The starting design was an antibody Fv, made of heavy and light variable domains, directed against PTS sugar transporter subunit IIB from Bacillota. This document reports computed structures and predicted binding effects, with nothing measured experimentally. Residues are numbered sequentially along each chain shown, rather than by an antibody numbering scheme.

Target sequence: MKKIVLLCNQGLSTSVLVKNMREVVERNNLDYLVNAYSVDSAPTTAVDADVILLGPQIRYKQKEIQDLFPEKPVGIIDMAVYGMFDGKKVVIQARELMGV

Starting design: VH: DVQLQESGPSLVKPSQTLSLTCSVTGDSITNGIWSWIRKFPGNRLEYMGYVLPNGNADYNPSLKSRISITRDTSKNQYYLDLNSVTTEDTATYYCANFDLEYWGQGTLVTVSA VL: DIVLTQSPATLSVTPGNSVSLSCRASQSVNNFLHWYQQKSHESPRLLIKYASQLASGIPSRFSGSGSGTDFTLSINSVETEDFGMYFCQQDLELIPTFGGGTKLEIK

Structure prediction before any mutation:
């Protein structure tokens, strides 16, 4: 089970993206768990993450999050991908970062 | 401005390995995701697989035991190997980027004794 | 696997008239449905992204609509360069699938 954690500051838009990501995970029989949380909760909600993905609006937080989790991969979701709610592209980004 | 070009044999015998090269110009392949697609006689398109920047690949389940997609970033090329071909593998083979916006010209590969 | 069924298989049209091509998915693909044109001896050309977004450099006489399982490519006032094959493609799955194609030919 690999844990993909999205950190954001917008609940509704991220909920749609997470739903689409979970659909990709389910249809392709991937053993991944996808959850999204407020970026402010990262010290507790991202502890078990195998990969952390930041919403584009909190790109400025990348160094802070990486410093909290020096051994975890951290990436930023592209604005166009996020705006289209493209769950497949975000799952692929997560896999690339996790090395799987 | 990105250009892709397939190269390799046009004739392969049954049971052999079909090996193709895609040469990419106008951009580096290092951070991209790169695909192989084929079109059979009768205009049926089949997506074969892609290779990630980390070197891992995902393959069409129908091909998984026979297919390998690899890359060489120093040559800005990526490759298709399809093992144990039969006449049913006769098709035009295309390389393309992940979003399928940039395609090579395609190369016809005939599998025949 | 998600099966894409395109209809009609062949569509004959006089230049200047408008046409609609259908793509039906066996399961919902939301808006992750794309359209391609392929003319004889050419590579596929991306026309429409995400069901309805016109790809760069594509004439505005092309448009796409639909979501879920039923999708339409429309060509308003067909021109002679528009004849050829049209394919839909879903990429909700990691390994995409294509429809069987619609041949657009001169009437």
């Amino acid at each position: 089970m690999k844990k993909i954690v999205l950190l954001c500051n917008q609940g509704l838009s991220t909920s749609v993206l997470v739903k689409n990501m979970r659909e990709v995970v389910e249809r392709n029989n991937l053993d991944y768990l996808v959850n999204a949380y407020s970026v402010d909760s990262a010290p507790t909600t991202a502890v078990d993450a195998d990969v952390i993905l930041l919403g584009p609006q909190i790109r400025y937080k990348q160094k802070e999050i990486q410093d909290l989790f020096p051994e975890k991969p951290v990436g930023i979701i592209d604005m166009a991908v996020y705006g289209m709610f493209d769950g497949k592209k975000v799952v692929i980004q997560a896999r690339e970062l996790m090395g799987v | 401005d990105v250009q892709l070009q397939e190269s390799g044999p046009s004739l392969v015998k049954p049971s052999q390995t079909l090996s193709l090269t895609c040469s990419v110009t106008g951009d580096s392949i290092t951070n991209g995701i790169w695909s192989w697609i084929r079109k059979f006689p009768g205009n049926r398109l089949e997506y074969m697989g892609y290779v990630l920047p980390n070197g891992n690949a995902d393959y069409n389940p129908s091909l998984k035991s026979r297919i390998s997609i690899t890359r060489d970033t120093s040559k800005n090329q990526y490759y298709l190997d399809l093992n144990s071909v039969t006449t049913e593998d006769t098709a035009t083979y295309y390389c393309a980027n992940f979003d399928l916006e940039y395609w090579g010209q395609g190369t016809l590969v005939t599998v025949s004794a | 696997d998600i099966v894409l069924t395109q209809s009609p298989a062949t569509l004959s049209v006089t230049p200047g008239n408008s046409v609609s091509l259908s793509c039906r998915a066996s399961q919902s693909v939301n808006n992750f449905l794309h359209w391609y044109q392929q003319k004889s001896h050419e590579s596929p050309r991306l026309l429409i992204k995400y069901a309805s977004q016109l790809a760069s450099g594509i004439p505005s006489r092309f448009s796409g609509s639909g979501s879920g399982t039923d999708f339409t490519l429309s060509i308003n006032s067909v021109e002679t360069e528009d004849f050829g094959m049209y394919f839909c493609q879903q990429d909700l799955e990691l390994i995409p699938t294509f429809g069987g194609g619609t041949k657009l030919e001169i009437k």

The Fv sat across a largely helical, highly charged surface. Light CDR-L3 lay against Arg27, Asn28, Lys88 and Ile92 of the target, while CDR-L1 reached target Glu23, Arg27 and Asp86, and CDR-L2 covered target Met84 and Asp86. Heavy CDR-H2 met target Arg95 and Glu96, and heavy CDR-H3 touched target Ile92 and formed a salt bridge from its Asp99 to target Lys89. Each variant was made from the running best, initially this design, and compared with it.

## Variant 1: light position 94

Glutamine in place of light Leu94, in CDR-L3, produced a large predicted loss. The leucine had rested against target Asn28, Lys88 and Ile92, with backbone hydrogen bonds to Asn28 and Lys88. With glutamine, the complex could not be modelled reliably. The polar amide was probably a poor substitute for a branched hydrocarbon beside the isoleucine and the aliphatic stem of the lysine.

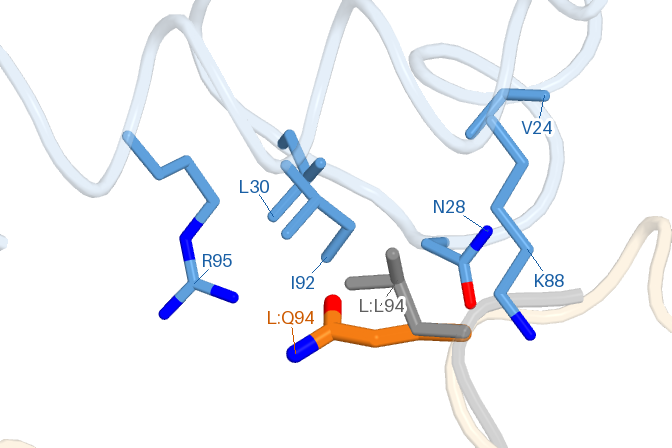
Glutamine in place of light Leu94 near target Asn28, Lys88 and Ile92, with the old side chain in gray, the new one in orange and target residues in blue. Only one of the repeated predictions is pictured each time, with dashes for its possible hydrogen bonds; only those that persist from model to model count as bonds in the text.

## Variant 2: light position 94

With glycine in place of light Leu94, predicted binding was far weaker, and no dependable binding arrangement emerged. Glycine can in principle make the same backbone hydrogen bonds, but it offers no side chain to target Asn28, Lys88 and Ile92. Lost nonpolar contact, perhaps together with a more flexible loop, was the likely cause.

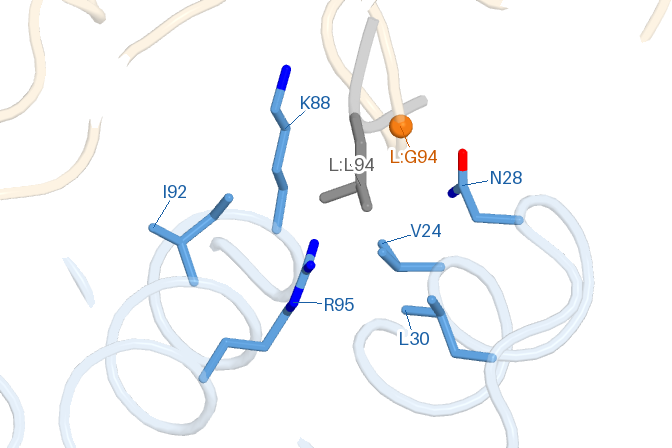
Glycine in place of light Leu94, laid onto the earlier design's pose, with target Asn28, Leu30, Lys88 and Ile92.

## Variant 3: light position 93

A variant with serine in place of light Glu93, also in CDR-L3, underperformed in silico. The glutamate's only notable contact had been a backbone hydrogen bond to target Lys88, and the serine variant's position on the target was uncertain. That bond did not explain the loss, since serine has the same backbone. The short side chain may have offered too little surface to nearby target Arg27.

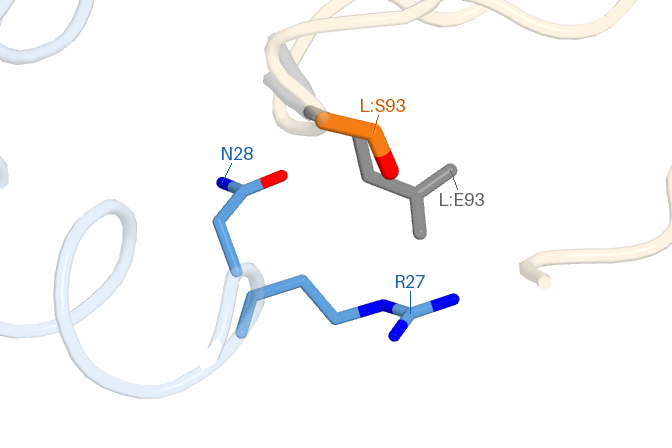
Serine in place of light Glu93, with target Arg27 and Asn28.

## Variant 4: light position 92

Phenylalanine in place of light Leu92 left predicted binding essentially unchanged. The leucine had lain against target Arg27, and the ring kept this contact while extending to target Glu23. This CDR-L3 site evidently had room for a phenyl group, but the wider contact brought no clear benefit. The starting design remained the running best.

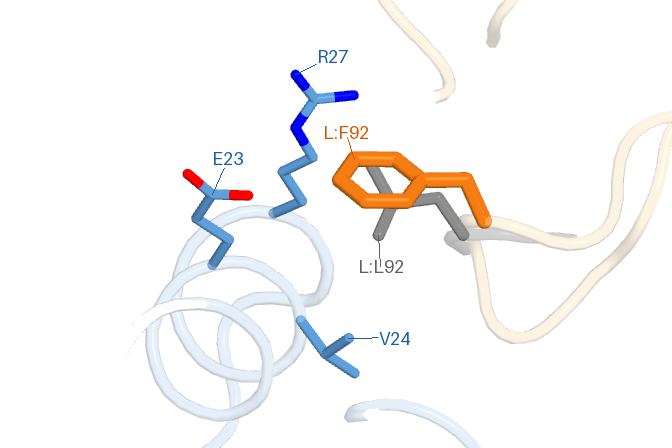
Phenylalanine in place of light Leu92, with target Glu23, Val24 and Arg27.

## Variant 5: light position 94

Predicted binding was much weaker with serine in place of light Leu94, and the Fv could not be placed with any certainty. Serine is both small and polar, so it could replace neither the volume nor the hydrophobic surface that leucine presented to target Lys88 and Ile92. Together with glutamine and glycine, it suggested that this site needed a well-fitting nonpolar side chain.

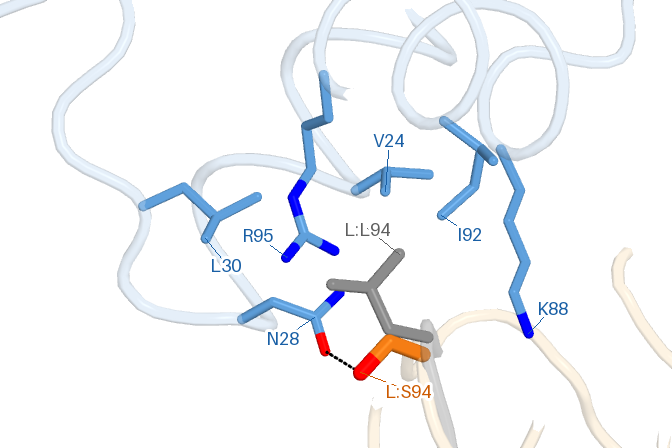
Serine in place of light Leu94, with target Asn28, Leu30, Lys88 and Ile92.

## Variant 6: heavy position 53

Glycine in place of heavy Pro53, in CDR-H2, was neutral in silico. The proline ring had leaned on target Glu96, whereas glycine formed a backbone hydrogen bond to that residue. Heavy Ile33 gained contact with target Ile92 and heavy Tyr50 hydrogen-bonded to target Arg95, but heavy Asn54 no longer nestled against Glu96. These exchanges apparently balanced out, and the change was not kept.

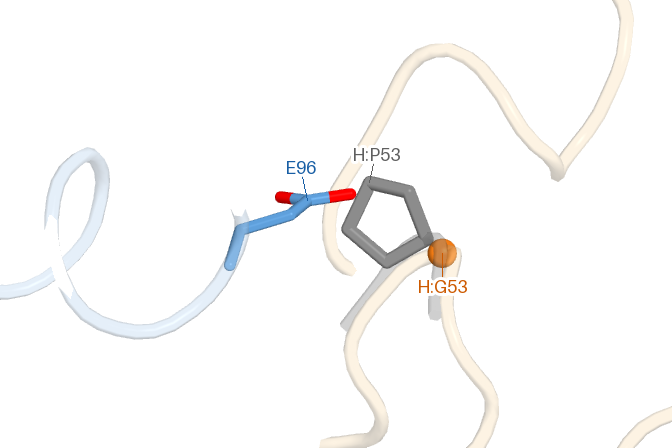
Glycine in place of heavy Pro53, with target Glu96.

## Variant 7: light position 93

Leucine in place of light Glu93 gave a predicted gain. The backbone hydrogen bond to target Lys88 persisted, and the new side chain settled against target Arg27. An acid might seem the natural neighbour for arginine, but the glutamate had formed no salt bridge there. Arginine also has a hydrocarbon stem and a flat face, which leucine probably covered more effectively. This variant became the running best.

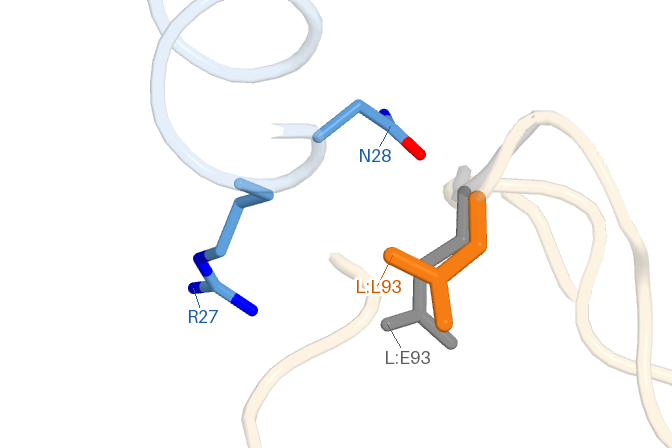
Leucine in place of light Glu93, with target Arg27 and Asn28.

## Variant 8: heavy position 56 and light position 50

Tryptophan in place of heavy Asn56, combined with isoleucine in place of light Tyr50, underperformed by a wide margin in silico. In CDR-H2, the asparagine had hydrogen-bonded to the backbone of target Gly99. In CDR-L2, the tyrosine had covered target Met84 and Asp86 and hydrogen-bonded to the latter. The variant yielded no trustworthy model of the complex. Isoleucine lacks the ring and hydroxyl, and tryptophan may have been too bulky, but the loss could not be assigned to either change.

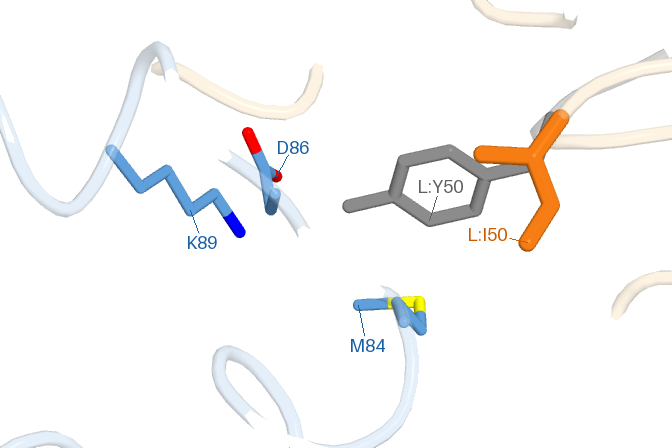
Isoleucine in place of light Tyr50, with target Met84, Asp86 and Lys89.

## Variant 9: heavy position 58

Predicted binding held level with glycine in place of heavy Asp58. This CDR-H2 aspartate had formed a salt bridge with target Arg95, while glycine made no lasting contact. Heavy Tyr50 gained contact with target Ile92, which may have compensated. Alternatively, the bridge contributed little, as is common for ion pairs that compete with water. The running best kept its aspartate.

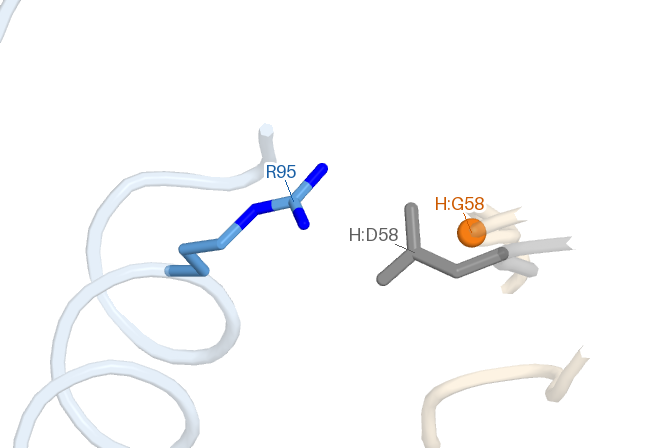
Glycine in place of heavy Asp58, with target Arg95.

## Variant 10: heavy position 33 and light position 92

Serine in place of heavy Ile33 and tryptophan in place of light Leu92 together caused a large predicted loss. The isoleucine, in CDR-H1, had only grazed target Ile92, and the leucine had rested on target Arg27. How the variant would dock remained unresolved. Since phenylalanine had been tolerated at light position 92, the larger indole may have exceeded the available space. Removing the isoleucine could equally have disturbed the heavy-chain loops.

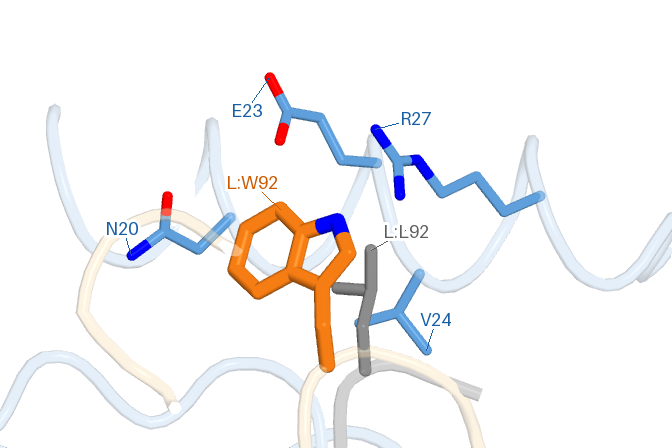
Tryptophan in place of light Leu92, with target Asn20, Glu23, Val24 and Arg27.

## Variant 11: light position 94

Tyrosine in place of light Leu94 made predicted binding far weaker. In the running best, the leucine touched target Asn28 and Ile92 and held backbone hydrogen bonds to Asn28 and Lys88, whereas the tyrosine variant gave no credible arrangement. With smaller, polar and now aromatic replacements all faring badly, the site appeared to select for leucine's shape as well as its hydrophobicity.

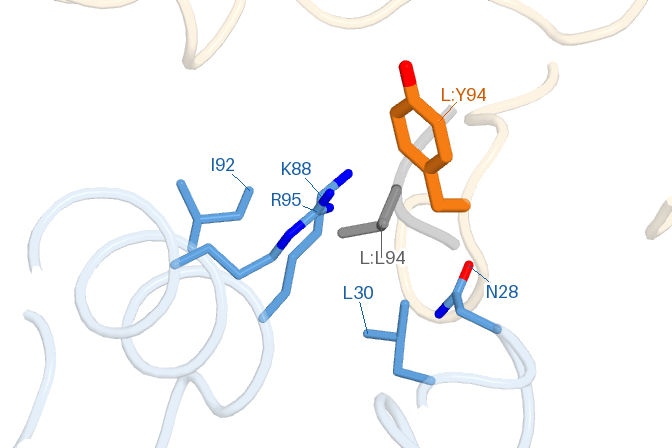
Tyrosine in place of light Leu94, laid onto the earlier design's pose, with target Asn28, Leu30, Lys88 and Ile92.

## Variant 12: heavy position 98 and light position 32

A variant carrying leucine in place of heavy Phe98 and tyrosine in place of light Phe32 outperformed the running best in silico. In CDR-H3, the leucine only brushed target Ile92, against which the phenylalanine had sat firmly. In CDR-L1, the tyrosine exchanged ring contact with target Asp86 for a hydrogen bond to the backbone of target Gly87, a plausible use for its added hydroxyl.

Elsewhere, heavy Leu52 met target Glu96, and light Asp91 and Leu92 gained backbone hydrogen bonds to target Lys88 and Asn28, respectively. Heavy Asn54 lost a hydrogen bond to Glu96. The gain may have reflected a closer seating of the light chain, although neither change was tested alone. Both were carried forward.

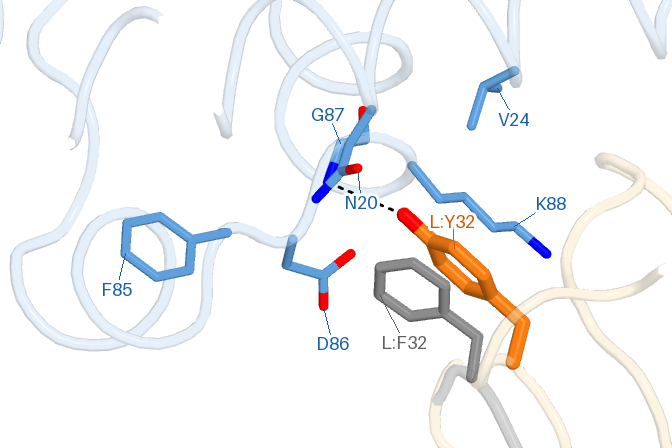
Tyrosine in place of light Phe32, with target Phe85, Asp86, Gly87 and Lys88.

## Variant 13: light position 93

Histidine in place of light Leu93 led to a predicted loss. Like leucine, it lay against target Arg27 and kept the backbone hydrogen bond to target Lys88, so the contacts did not account for the difference. The more polar imidazole may have been a poorer partner for the arginine's hydrocarbon stem.

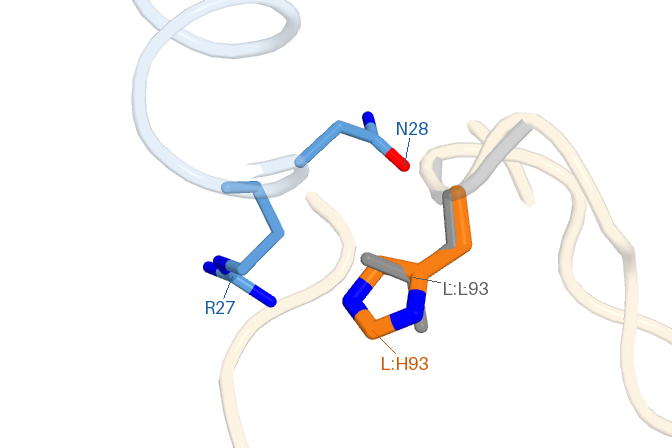
Histidine in place of light Leu93, with target Arg27 and Asn28.

## Variant 14: heavy position 53

With arginine in place of heavy Pro53, predicted binding was far stronger. Proline had simply rested against target Glu96. Arginine preserved that contact and added a salt bridge and a backbone hydrogen bond to the same residue. Meanwhile, heavy Asn54 lost its own backbone hydrogen bond to Glu96, and light Leu94 lost contact with target Ile92.

Glycine had also supplied a backbone bond here without benefit, albeit in an earlier design, so the long, positively charged side chain was the likely source of the gain. This variant became the running best.

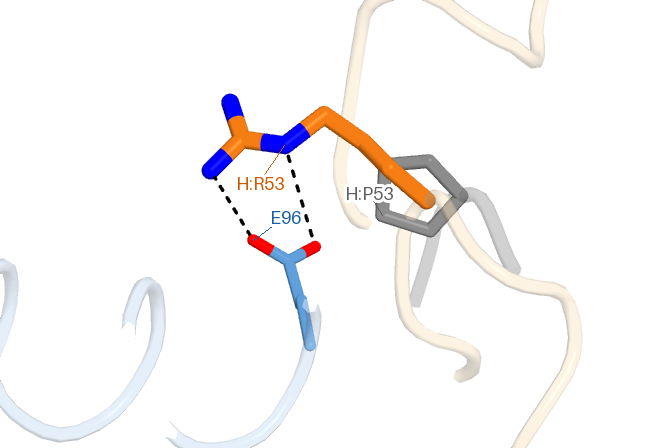
Arginine in place of heavy Pro53, with target Glu96.

## Variant 15: heavy positions 52 and 56

Alanine in place of heavy Leu52, together with arginine in place of heavy Asn56, made no appreciable difference in silico. Alanine still touched target Glu96. The asparagine had hydrogen-bonded to the backbones of target Gly99 and Val100, while arginine kept the Gly99 bond and lay along both residues. Light Leu94 regained target Ile92 but left target Leu30. The two changes may have been individually neutral or may have offset each other, and neither was kept.

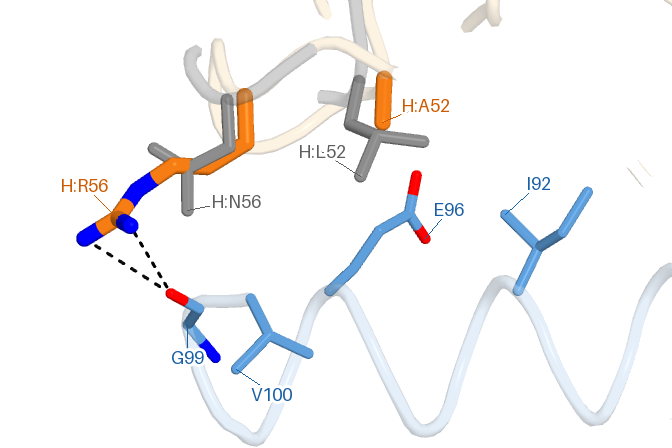
Arginine in place of heavy Asn56 and alanine in place of heavy Leu52, with target Ile92, Glu96, Gly99 and Val100.

## Variant 16: light position 93

Predicted binding was weaker with tyrosine in place of light Leu93. The ring retained contact with target Arg27 and spread onto Glu23 and Val24, while the backbone bond to target Lys88 survived. Heavy Ile33 reached target Glu96, and light Tyr32 gained hydrogen bonds to target Asn20 and the backbone of Met84. However, light Ser28, Asn30 and Asp91 lost their hydrogen bonds to target Arg27, Glu23 and Lys88, respectively. The larger ring seemed to gain surface at the expense of the surrounding polar network, and leucine was retained.

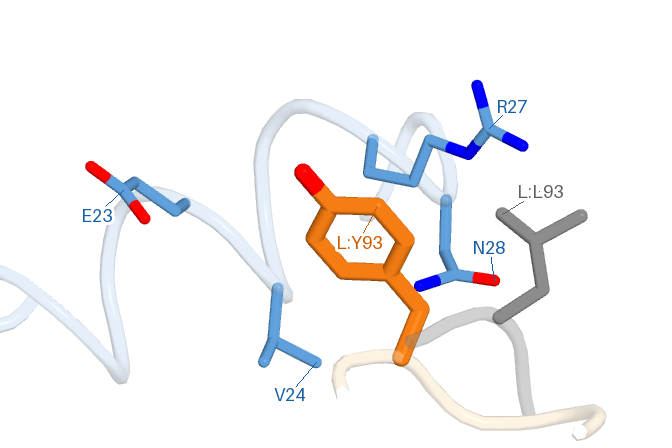
Tyrosine in place of light Leu93, with target Glu23, Val24, Arg27 and Asn28.

## The final design and the target's preferences

The best design overall was variant 14, which far outperformed the start in silico and had a confidently modelled interface. It carried arginine in place of heavy Pro53, leucine in place of heavy Phe98, tyrosine in place of light Phe32 and leucine in place of light Glu93.

Final design: VH: DVQLQESGPSLVKPSQTLSLTCSVTGDSITNGIWSWIRKFPGNRLEYMGYVLRNGNADYNPSLKSRISITRDTSKNQYYLDLNSVTTEDTATYYCANLDLEYWGQGTLVTVSA VL: DIVLTQSPATLSVTPGNSVSLSCRASQSVNNYLHWYQQKSHESPRLLIKYASQLASGIPSRFSGSGSGTDFTLSINSVETEDFGMYFCQQDLLLIPTFGGGTKLEIK

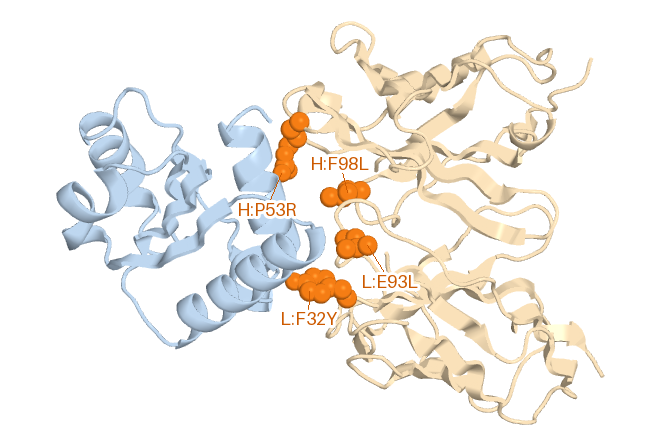
The whole final complex, with the target in pale blue, the binder in pale orange and the side chains that differ from the start as orange spheres.

The predictions favored a leucine-rich light CDR-L3, with nonpolar side chains against target Val24, Arg27, Asn28 and Leu30 and a backbone hydrogen-bonded to target Asn28 and Lys88. Light position 94 was the most sensitive, accepting none of the replacements for leucine. Light position 93 preferred leucine to polar or aromatic residues, and light position 92 accommodated leucine or phenylalanine.

On the heavy chain, the predictions most clearly favored arginine at position 53, paired with target Glu96, whereas the salt bridge from heavy Asp58 to target Arg95 appeared dispensable. Light Tyr32 with heavy Leu98 was favored as a pair, and light Tyr50 seemed worth preserving over target Met84 and Asp86. The predictions argued against shrinking, enlarging or adding polarity to light Leu93 and Leu94, and gave no support to adding bulky rings merely to touch more of the target.